The surface that the binder covered on its target, a bacterial DUF4263 domain-containing protein, was a stretch of helix and loop where exposed backbone groups lay among aromatic side chains and lysines.

The target sequence: MFRKIHENTELSSIISQCCSENNIEVCLSEGLENCSDDRLLILKPDNYYSSRNMQNPPPAIDCIILVKCSSNESYNIYLIELKDIKSPQGFNKANIVAKFKTVIDDFLSNRFKDIFLKESYCNFNCYFISNPYGFKDMTQSEYDKKIHDEGLKLDYFNSIKPFKFNGKVSFIQSRLPNPMISEC

The starting minibinder: SELERMRAEQLARLRSYFAKQRAKMIAKGDSDAELAELDAELAEDERELNEAWDEAIREAAIERGDQ

Structure prediction before any mutation:
Amino acid sequence: MFRKIHENTELSSIISQCCSENNIEVCLSEGLENCSDDRLLILKPDNYYSSRNMQNPPPAIDCIILVKCSSNESYNIYLIELKDIKSPQGFNKANIVAKFKTVIDDFLSNRFKDIFLKESYCNFNCYFISNPYGFKDMTQSEYDKKIHDEGLKLDYFNSIKPFKFNGKVSFIQSRLPNPMISEC
Amino acid sequence: SELERMRAEQLARLRSYFAKQRAKMIAKGDSDAELAELDAELAEDERELNEAWDEAIREAAIERGDQ
């Protein structure tokens, strides 16, 4: 998969060294941070659509992170939307759904299907990464419990309909900045 | 099945969220009409979520059979 991405001029142009927006990012484990290009790849699908479509570019998520599993030709795929805002007032369920749907249905499953759908996947994850409540010094489990117990708006986003990709199913998971992605 | 467990978990979170919103609205003194609108919103969200899960479970089974 990774060789085909590097050889494709449209995809190679959107390769990134990091997945970040303003003050939030996805962190990489030590084993991934210094790995060669053959184990980790980060793509910016929003940059793909913004560079091509003149009339009505569809909304897209910020990042696709691909991790090649060390034991086989299998991959973990992470679809990531980063939102650095200080209030839940700006959250729009339909817009978030549209961003993930564009990348799943059009980018991965239509435009570049010969690259992405010819592979085996272990895990398919959809992350929405934001801290609009300003919570600090909290584990992800403590955060999940807090948003649930208090009935906060991000708990509603955990009820957004599931997405399907290559026989895998995932729903959007709300994650604290800055989550870590590890080797598989 | 794992997918049926995921569905059950997600439906429970949705219902819990709406129950908490409903309690906040009652405490604030919101009208019966406003509460009925919230209840209708939950019913629609439940319907959409169940339809999406039905499709996802059916297609996952088909793709396993395509192997």
């Amino acid at each position: 998969m990774f060789r085909k991405i590097h050889e494709n001029t449209e995809l190679s142009s959107i390769i990134s060294q990091c997945c970040s927006e303003n003050n939030i990012e996805v962190c990489l484990s030590e084993g991934l941070e210094n790995c060669s290009d053959d184990r980790l790849l980060i793509l910016k699908p929003d940059n793909y659509y913004s560079s091509r479509n003149m009339q009505n570019p569809p909304p897209a998520i910020d990042c696709i992170i691909l991790v090649k599993c060390s034991s086989n030709e299998s991959y973990n795929i992470y679809l990531i939307e980063l939102k650095d805002i200080k209030s839940p007032q700006g959250f729009n369920k339909a817009n978030i759904v549209a961003k993930f749907k564009t990348v799943i249905d059009d980018f991965l499953s239509n435009r570049f299907k010969d690259i992405f759908l010819k592979e085996s996947y272990c895990n398919f994850n959809c992350y929405f990464i934001s801290n609009p409540y300003g919570f600090k010094d909290m584990t992800q489990s403590e955060y999940d419990k807090k948003i649930h117990d208090e009935g906060l708006k991000l708990d509603y986003f955990n009820s957004i309909k599931p997405f399907k990709f290559n026989g895998k199913v995932s729903f959007i998971q709300s994650r604290l900045p800055n989550p870590m992605i590890s080797e598989c | 099945s794992e997918l049926e467990r995921m569905r059950a978990e997600q439906l429970a979170r949705l219902r819990s969220y709406f129950a908490k919103q409903r309690a906040k609205m009652i405490a604030k003194g919101d009208s019966d009409a406003e509460l009925a609108e919230l209840d209708a919103e939950l019913a629609e969200d439940e319907r959409e979520l169940n339809e999406a899960w039905d499709e996802a479970i059916r297609e996952a089974a088909i793709e396993r059979g395509d192997q």

All structures and outcomes here were computed from models of the interface, and none was measured. The binder had 67 residues, so every higher number below belongs to the target.

At the start, the binder's first helix ran from target V169 and F171, past Y156, to the region around G151, making several hydrogen bonds to backbone. Its second helix lay along target Y156, K161, P162 and K164. Each step modified the best design so far, the incumbent.

The first step examined Y17L, and the prediction was a large loss of binding. Binder Y17 had rested against target G151 and Y156, and with leucine the binder could not be placed reliably. The starting interface may have depended on the broad aromatic ring.

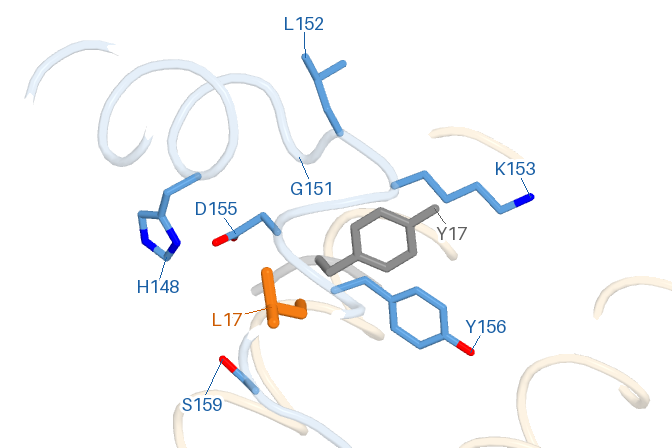
Y17L is shown near target G151, D155 and Y156, with the old side chain gray, the new one orange and target residues blue. Dashes in these pictures mark polar contacts in a single prediction; the discussion ignores those that don't recur across predictions.

Q10R was flagged as probably much looser than the incumbent. The glutamine had hydrogen-bonded to the backbone of target N158 and I160 while touching S159 and F171. Arginine gave no dependable pose, perhaps because a long, charged side chain suited this partly nonpolar site poorly.

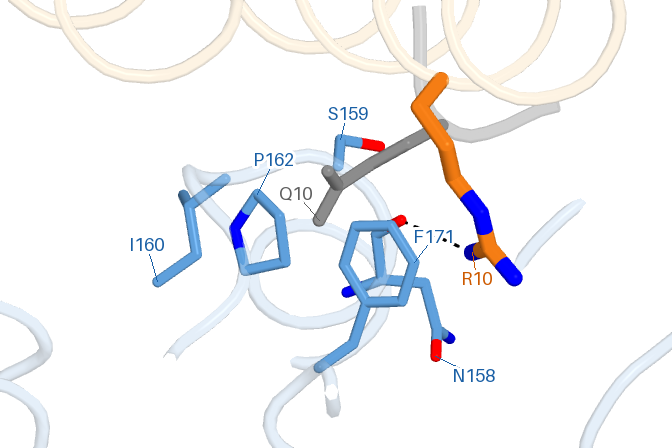
Q10R is shown with target N158, S159, I160 and F171.

With Q21N, the modelled complex held about as well as before. Asparagine kept the hydrogen bond to the backbone of target G151, so the shorter amide apparently still had enough reach. The replacement was not carried forward.

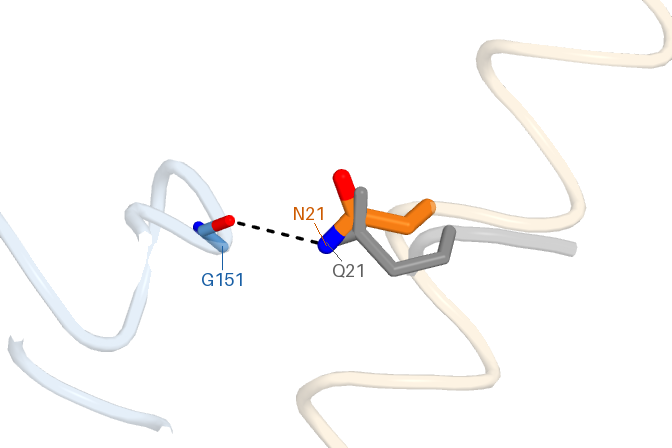
Q21N is shown beside target G151.

The variant combining E59I and E63K was set against the incumbent, and its predicted binding was inferior. On the second helix, E59 had formed a salt bridge with target K164, and E63 a hydrogen bond to the backbone of G167. The variant's placement was uncertain. Removing acids near a lysine plausibly hurt, but neither replacement was tested alone.

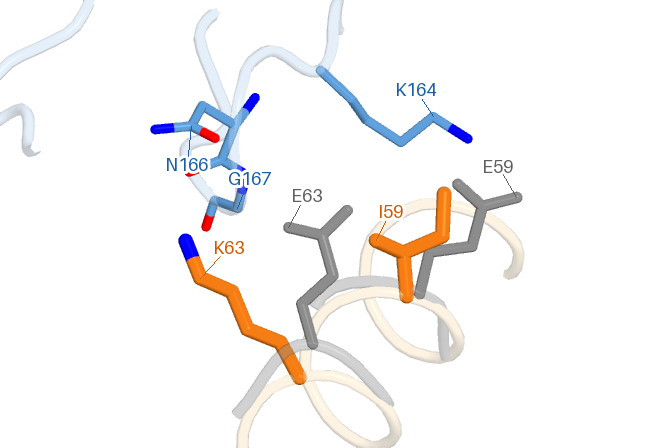
E59I and E63K are laid onto the earlier pose, beside target K164, N166 and G167.

Incorporating K24R and E59H left predicted affinity about the same, and neither was kept. Arginine retained the lysine's bond to the backbone of target E150 and added one to G151. Histidine still touched K164 but lacked the salt bridge, and binder E63 lost its backbone bond. Gains and losses may have cancelled.

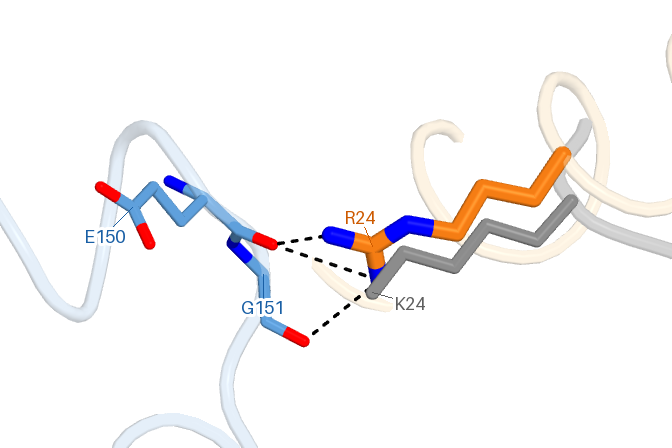
K24R is shown with target E150 and G151.

Following A56D, the complex showed improved computed binding, and this variant became the incumbent. Alanine had sat against target K164 and V169, whereas aspartate formed salt bridges with both K161 and K164, a likely source of the gain. The binder also shifted. Its Y17 gained a bond to the backbone of K153 and contact with D155, and Q10 met K161 but lost its bond to N158. Binder L3 and M6 left V169 and F171.

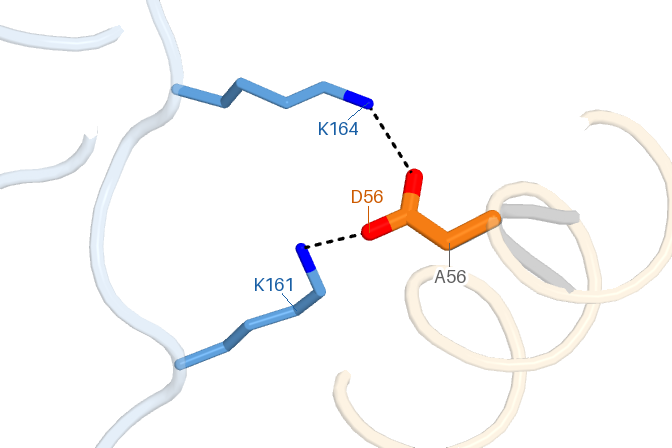
A56D is shown with target K161 and K164, the old binder laid onto the new pose.

Y17L was examined again on this background, and the prediction was parity, so tyrosine stayed. Leucine gave up target K93 and K153 but kept D155 and Y156 and touched G151. Among other adjustments, binder L14 met Y156 as F18 left it, and D45 paired with K93. The contrast with the first step suggests that A56D had made the interface less reliant on the ring.

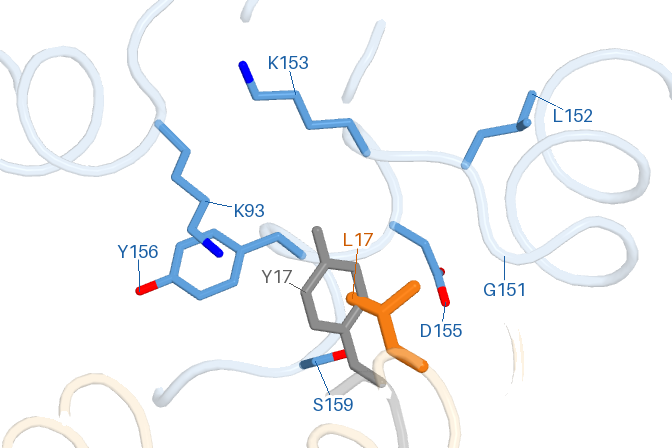
Y17L is shown among target K93, G151, K153, D155 and Y156.

Q10F came out as probably tighter than the incumbent and was adopted. In the shifted pose, glutamine had only leaned on target K161, while phenylalanine nestled against I160, P162 and F171. An aromatic ring could bury that nonpolar surface without the cost of stripping water from a charge, which might also explain how arginine had fared.

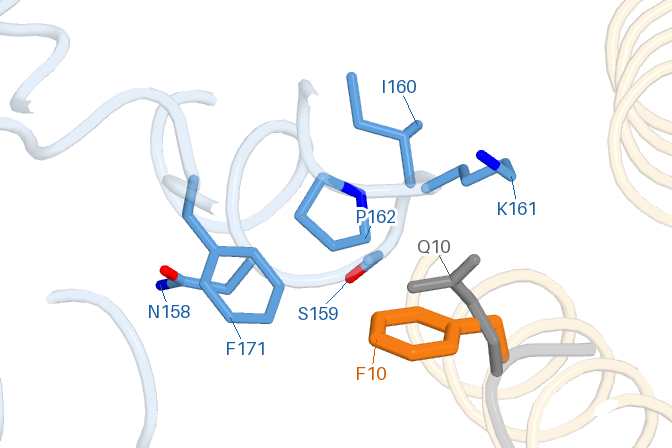
Q10F is shown with target I160, K161, P162 and F171.

Owing to R13Q and Y17V together, the modelled complex weakened greatly. Glutamine preserved the arginine's bond to the backbone of target N158, but valine touched only D155, giving up K153 and Y156. Binder Q21, K24 and D45 also lost hydrogen bonds. Valine, short and poorly suited to helices, looked the likelier cause, though the pair was not separated.

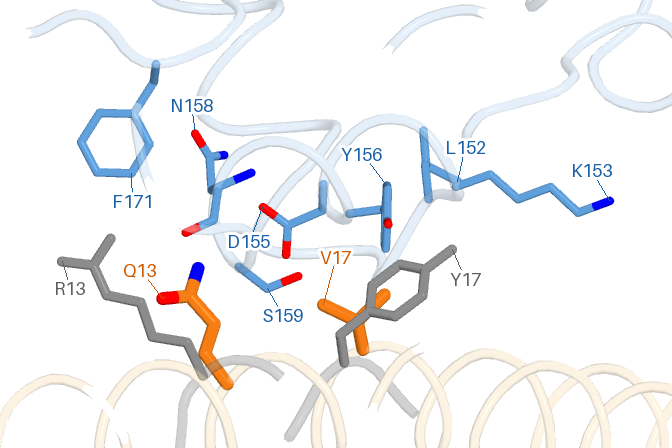
R13Q and Y17V are shown with target K153, D155, Y156, N158 and S159.

Set against the incumbent, the variant with Y17R and K28R was predicted to be far inferior. Binder R17 still lay against target D155 and Y156, but it lost the bond to K153 and brought a positive charge close to K93. Binder position 28 made no lasting contact with either side chain, which pointed tentatively to repulsion at position 17.

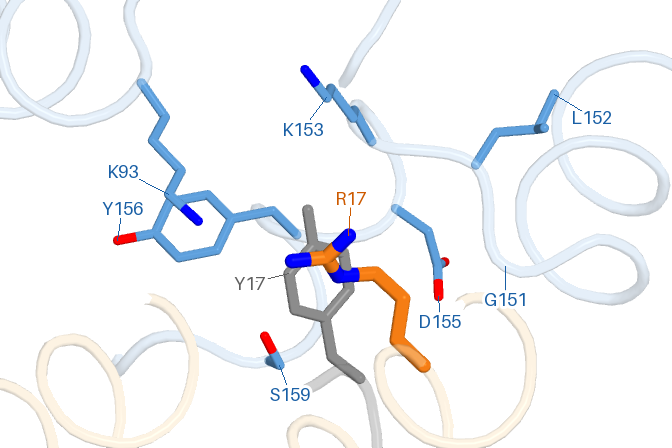
Y17R is shown near target K93, G151, D155 and Y156.

Incorporating D56L sharply reduced predicted affinity. The incumbent's salt bridge to target K161 vanished, leucine merely grazed K164, and binder F10 and R13 slipped from I160 and S159. Together with the gain over alanine, this suggested that position 56 needed negative charge more than bulk.

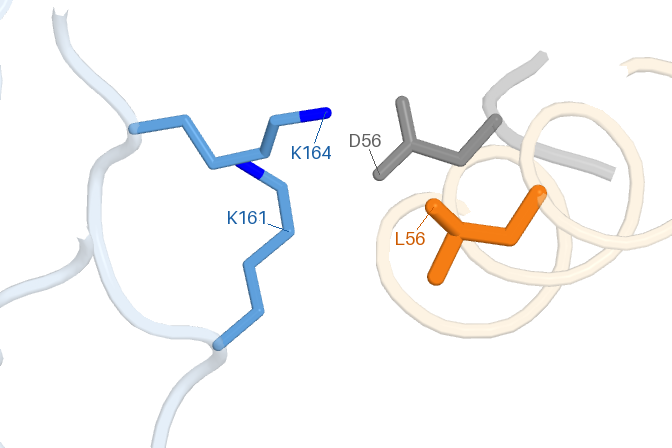
D56L is shown beside target K161 and K164.

Following W53E, computed binding was severely impaired. Tryptophan had lain against target K161, while glutamate paired with K164 in a shifted pose. Binder R13 gained a salt bridge to D155, but F10 lost I160 and P162. The new ion pairs apparently could not repay the lost nonpolar packing.

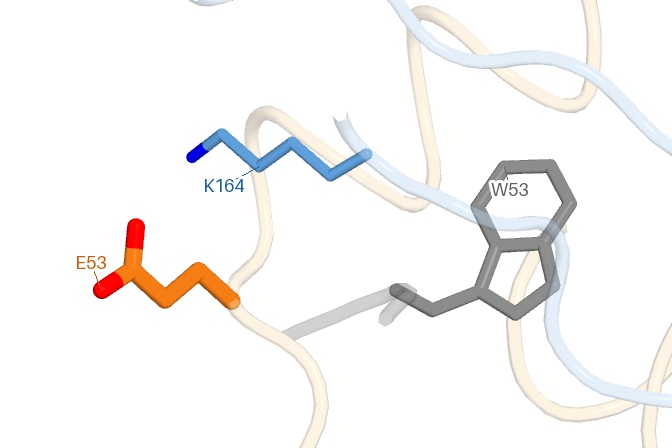
W53E is shown with target K164, the old binder laid onto the new pose.

The next step examined R13S with A52Y, and the prediction was a large loss. Serine lost the bond to target N158 and scarcely reached S159. Tyrosine extended the alanine's contact with K161 to P162 and K164, but binder F10 lost P162, W53 lost K161, and D56 lost its salt bridge. The new ring may have crowded out its neighbours, although its share of the loss was not isolated.

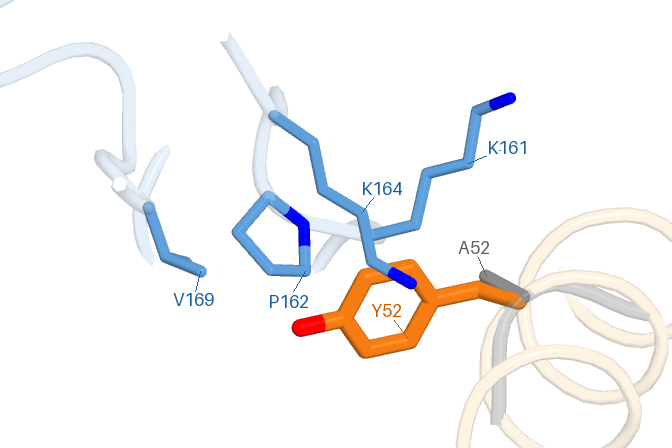
A52Y is shown with target K161, P162, K164 and V169, the old binder laid onto the new pose.

R13K was flagged as probably looser than the incumbent. Lysine kept the charge and the contact with target S159 but not the hydrogen bond to the backbone of N158. The reach and geometry of arginine's guanidinium group seemed to matter beyond its charge.

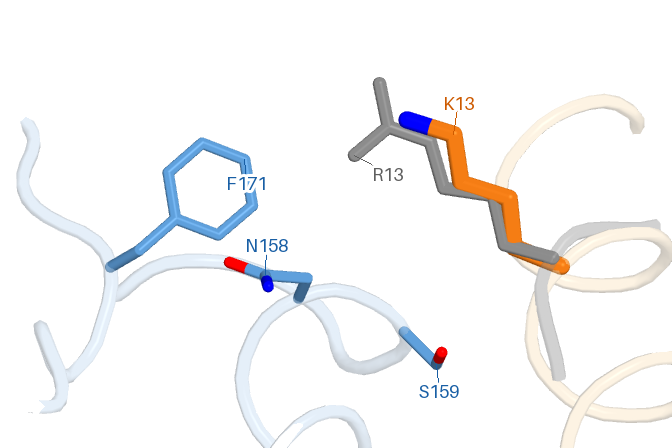
R13K is shown with target N158, S159 and F171.

Owing to R13H, the predicted complex weakened. The shorter histidine also missed the backbone of target N158 and only brushed S159, supporting the same reading.

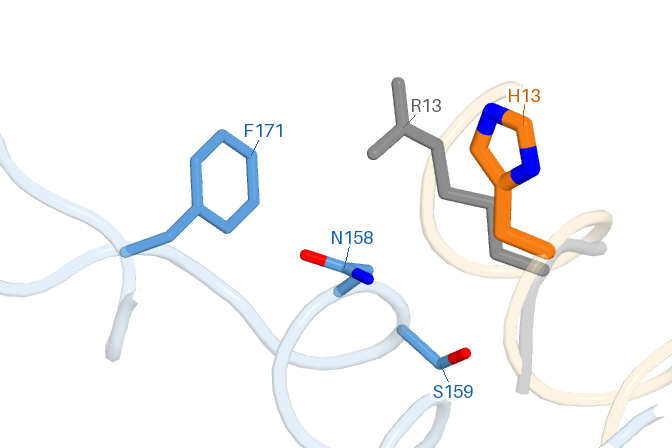
R13H is shown beside target N158, S159 and F171.

When D45I was compared with the incumbent, its computed binding was far inferior. This second-helix aspartate had touched target Y156 and hydrogen-bonded to it. An isoleucine side chain cannot make that bond, and no reliable arrangement of the complex emerged.

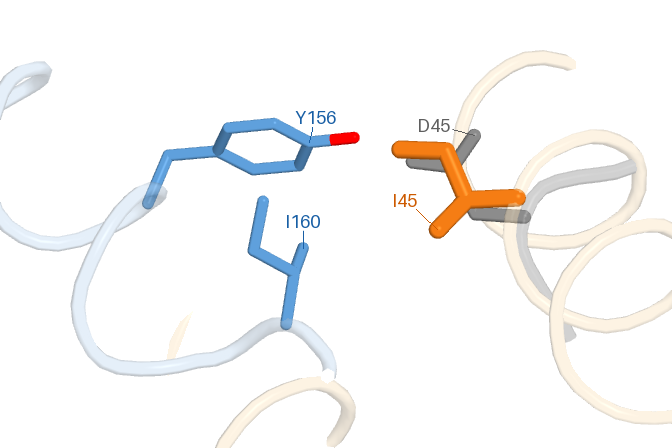
D45I is laid onto the earlier pose, near target Y156 and I160.

Incorporating D45Y greatly reduced expected affinity. The pose was again too uncertain for contacts to explain the result, but a hydroxyl on a bulky ring apparently could not stand in for a compact carboxylate near target Y156 and K93.

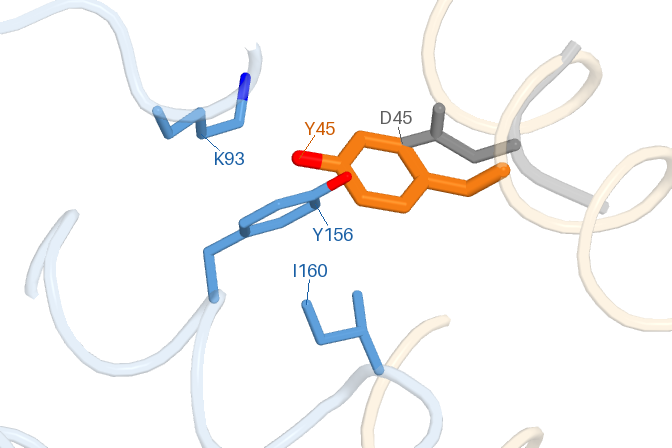
D45Y is laid onto the earlier pose, near target K93, Y156 and I160.

Following Y17L and W53Y together, the complex showed improved predicted binding, and both were kept. Leucine traded target K153 for G151 while retaining D155 and Y156, and Y53 rested on K161 as tryptophan had. Binder F10 added S159 and K161, and L14 reached Y156, while F18 left Y156 and K24 and D45 lost hydrogen bonds. Y17L had been neutral before F10 was introduced, but neither replacement was tested alone on this background, so the credit belonged to the pair.

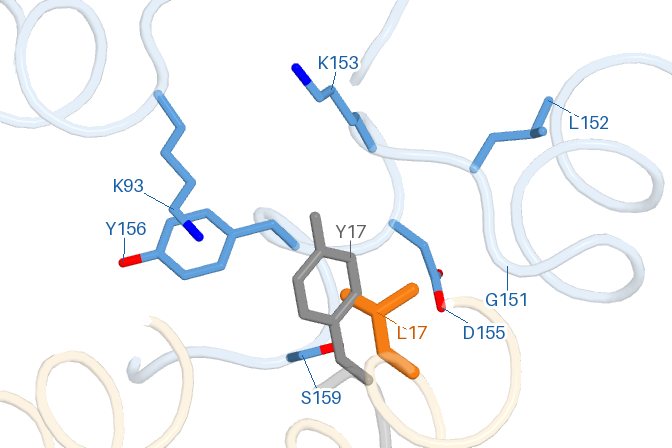
Y17L is shown with target K93, G151, K153, D155 and Y156.

That design, carrying Q10F, Y17L, W53Y and A56D, was the best overall. Its interface was modelled with confidence, and its predicted binding was far better than at the start.

The final sequence: SELERMRAEFLARLRSLFAKQRAKMIAKGDSDAELAELDAELAEDERELNEAYDEDIREAAIERGDQ

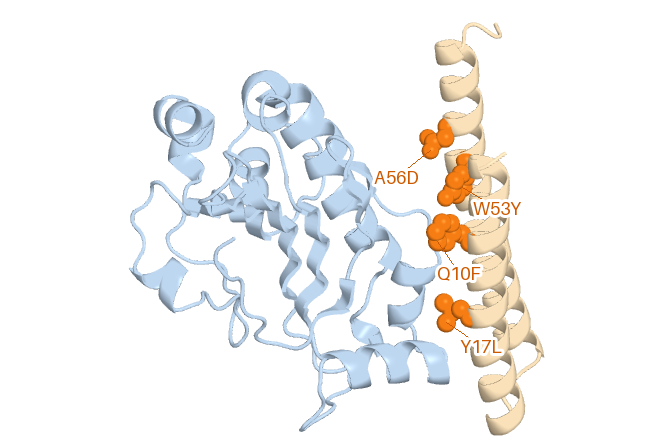
The whole final complex is shown with the target pale blue, the binder pale orange and the side chains that differ from the start as orange spheres.

On the binder's first helix, the predictions favored phenylalanine at position 10 against target I160, P162 and F171, and arginine at 13 to reach the backbone of N158. They favored a sizeable uncharged residue at 17 over D155 and Y156, either tyrosine or, once D56 was present, leucine. Binder L14 added packing, while K20, Q21 and K24 bonded to the backbone of H148, G151 and E150, with asparagine tolerated at 21.

On the second helix, they favored aspartates at 45 and 56, facing target K93 and K161, and an aromatic residue at 53 against K161. Binder E41 also paired with K93, and L49 covered I160 and K161. The models argued against arginine at 10, lysine or histidine at 13, large uncharged residues at 45 or 56, and glutamate at 53. Less certainly, because the evidence came from paired replacements, they disfavored valine or a positive charge at 17, a bulky ring at 52, and the loss of both acids at 59 and 63.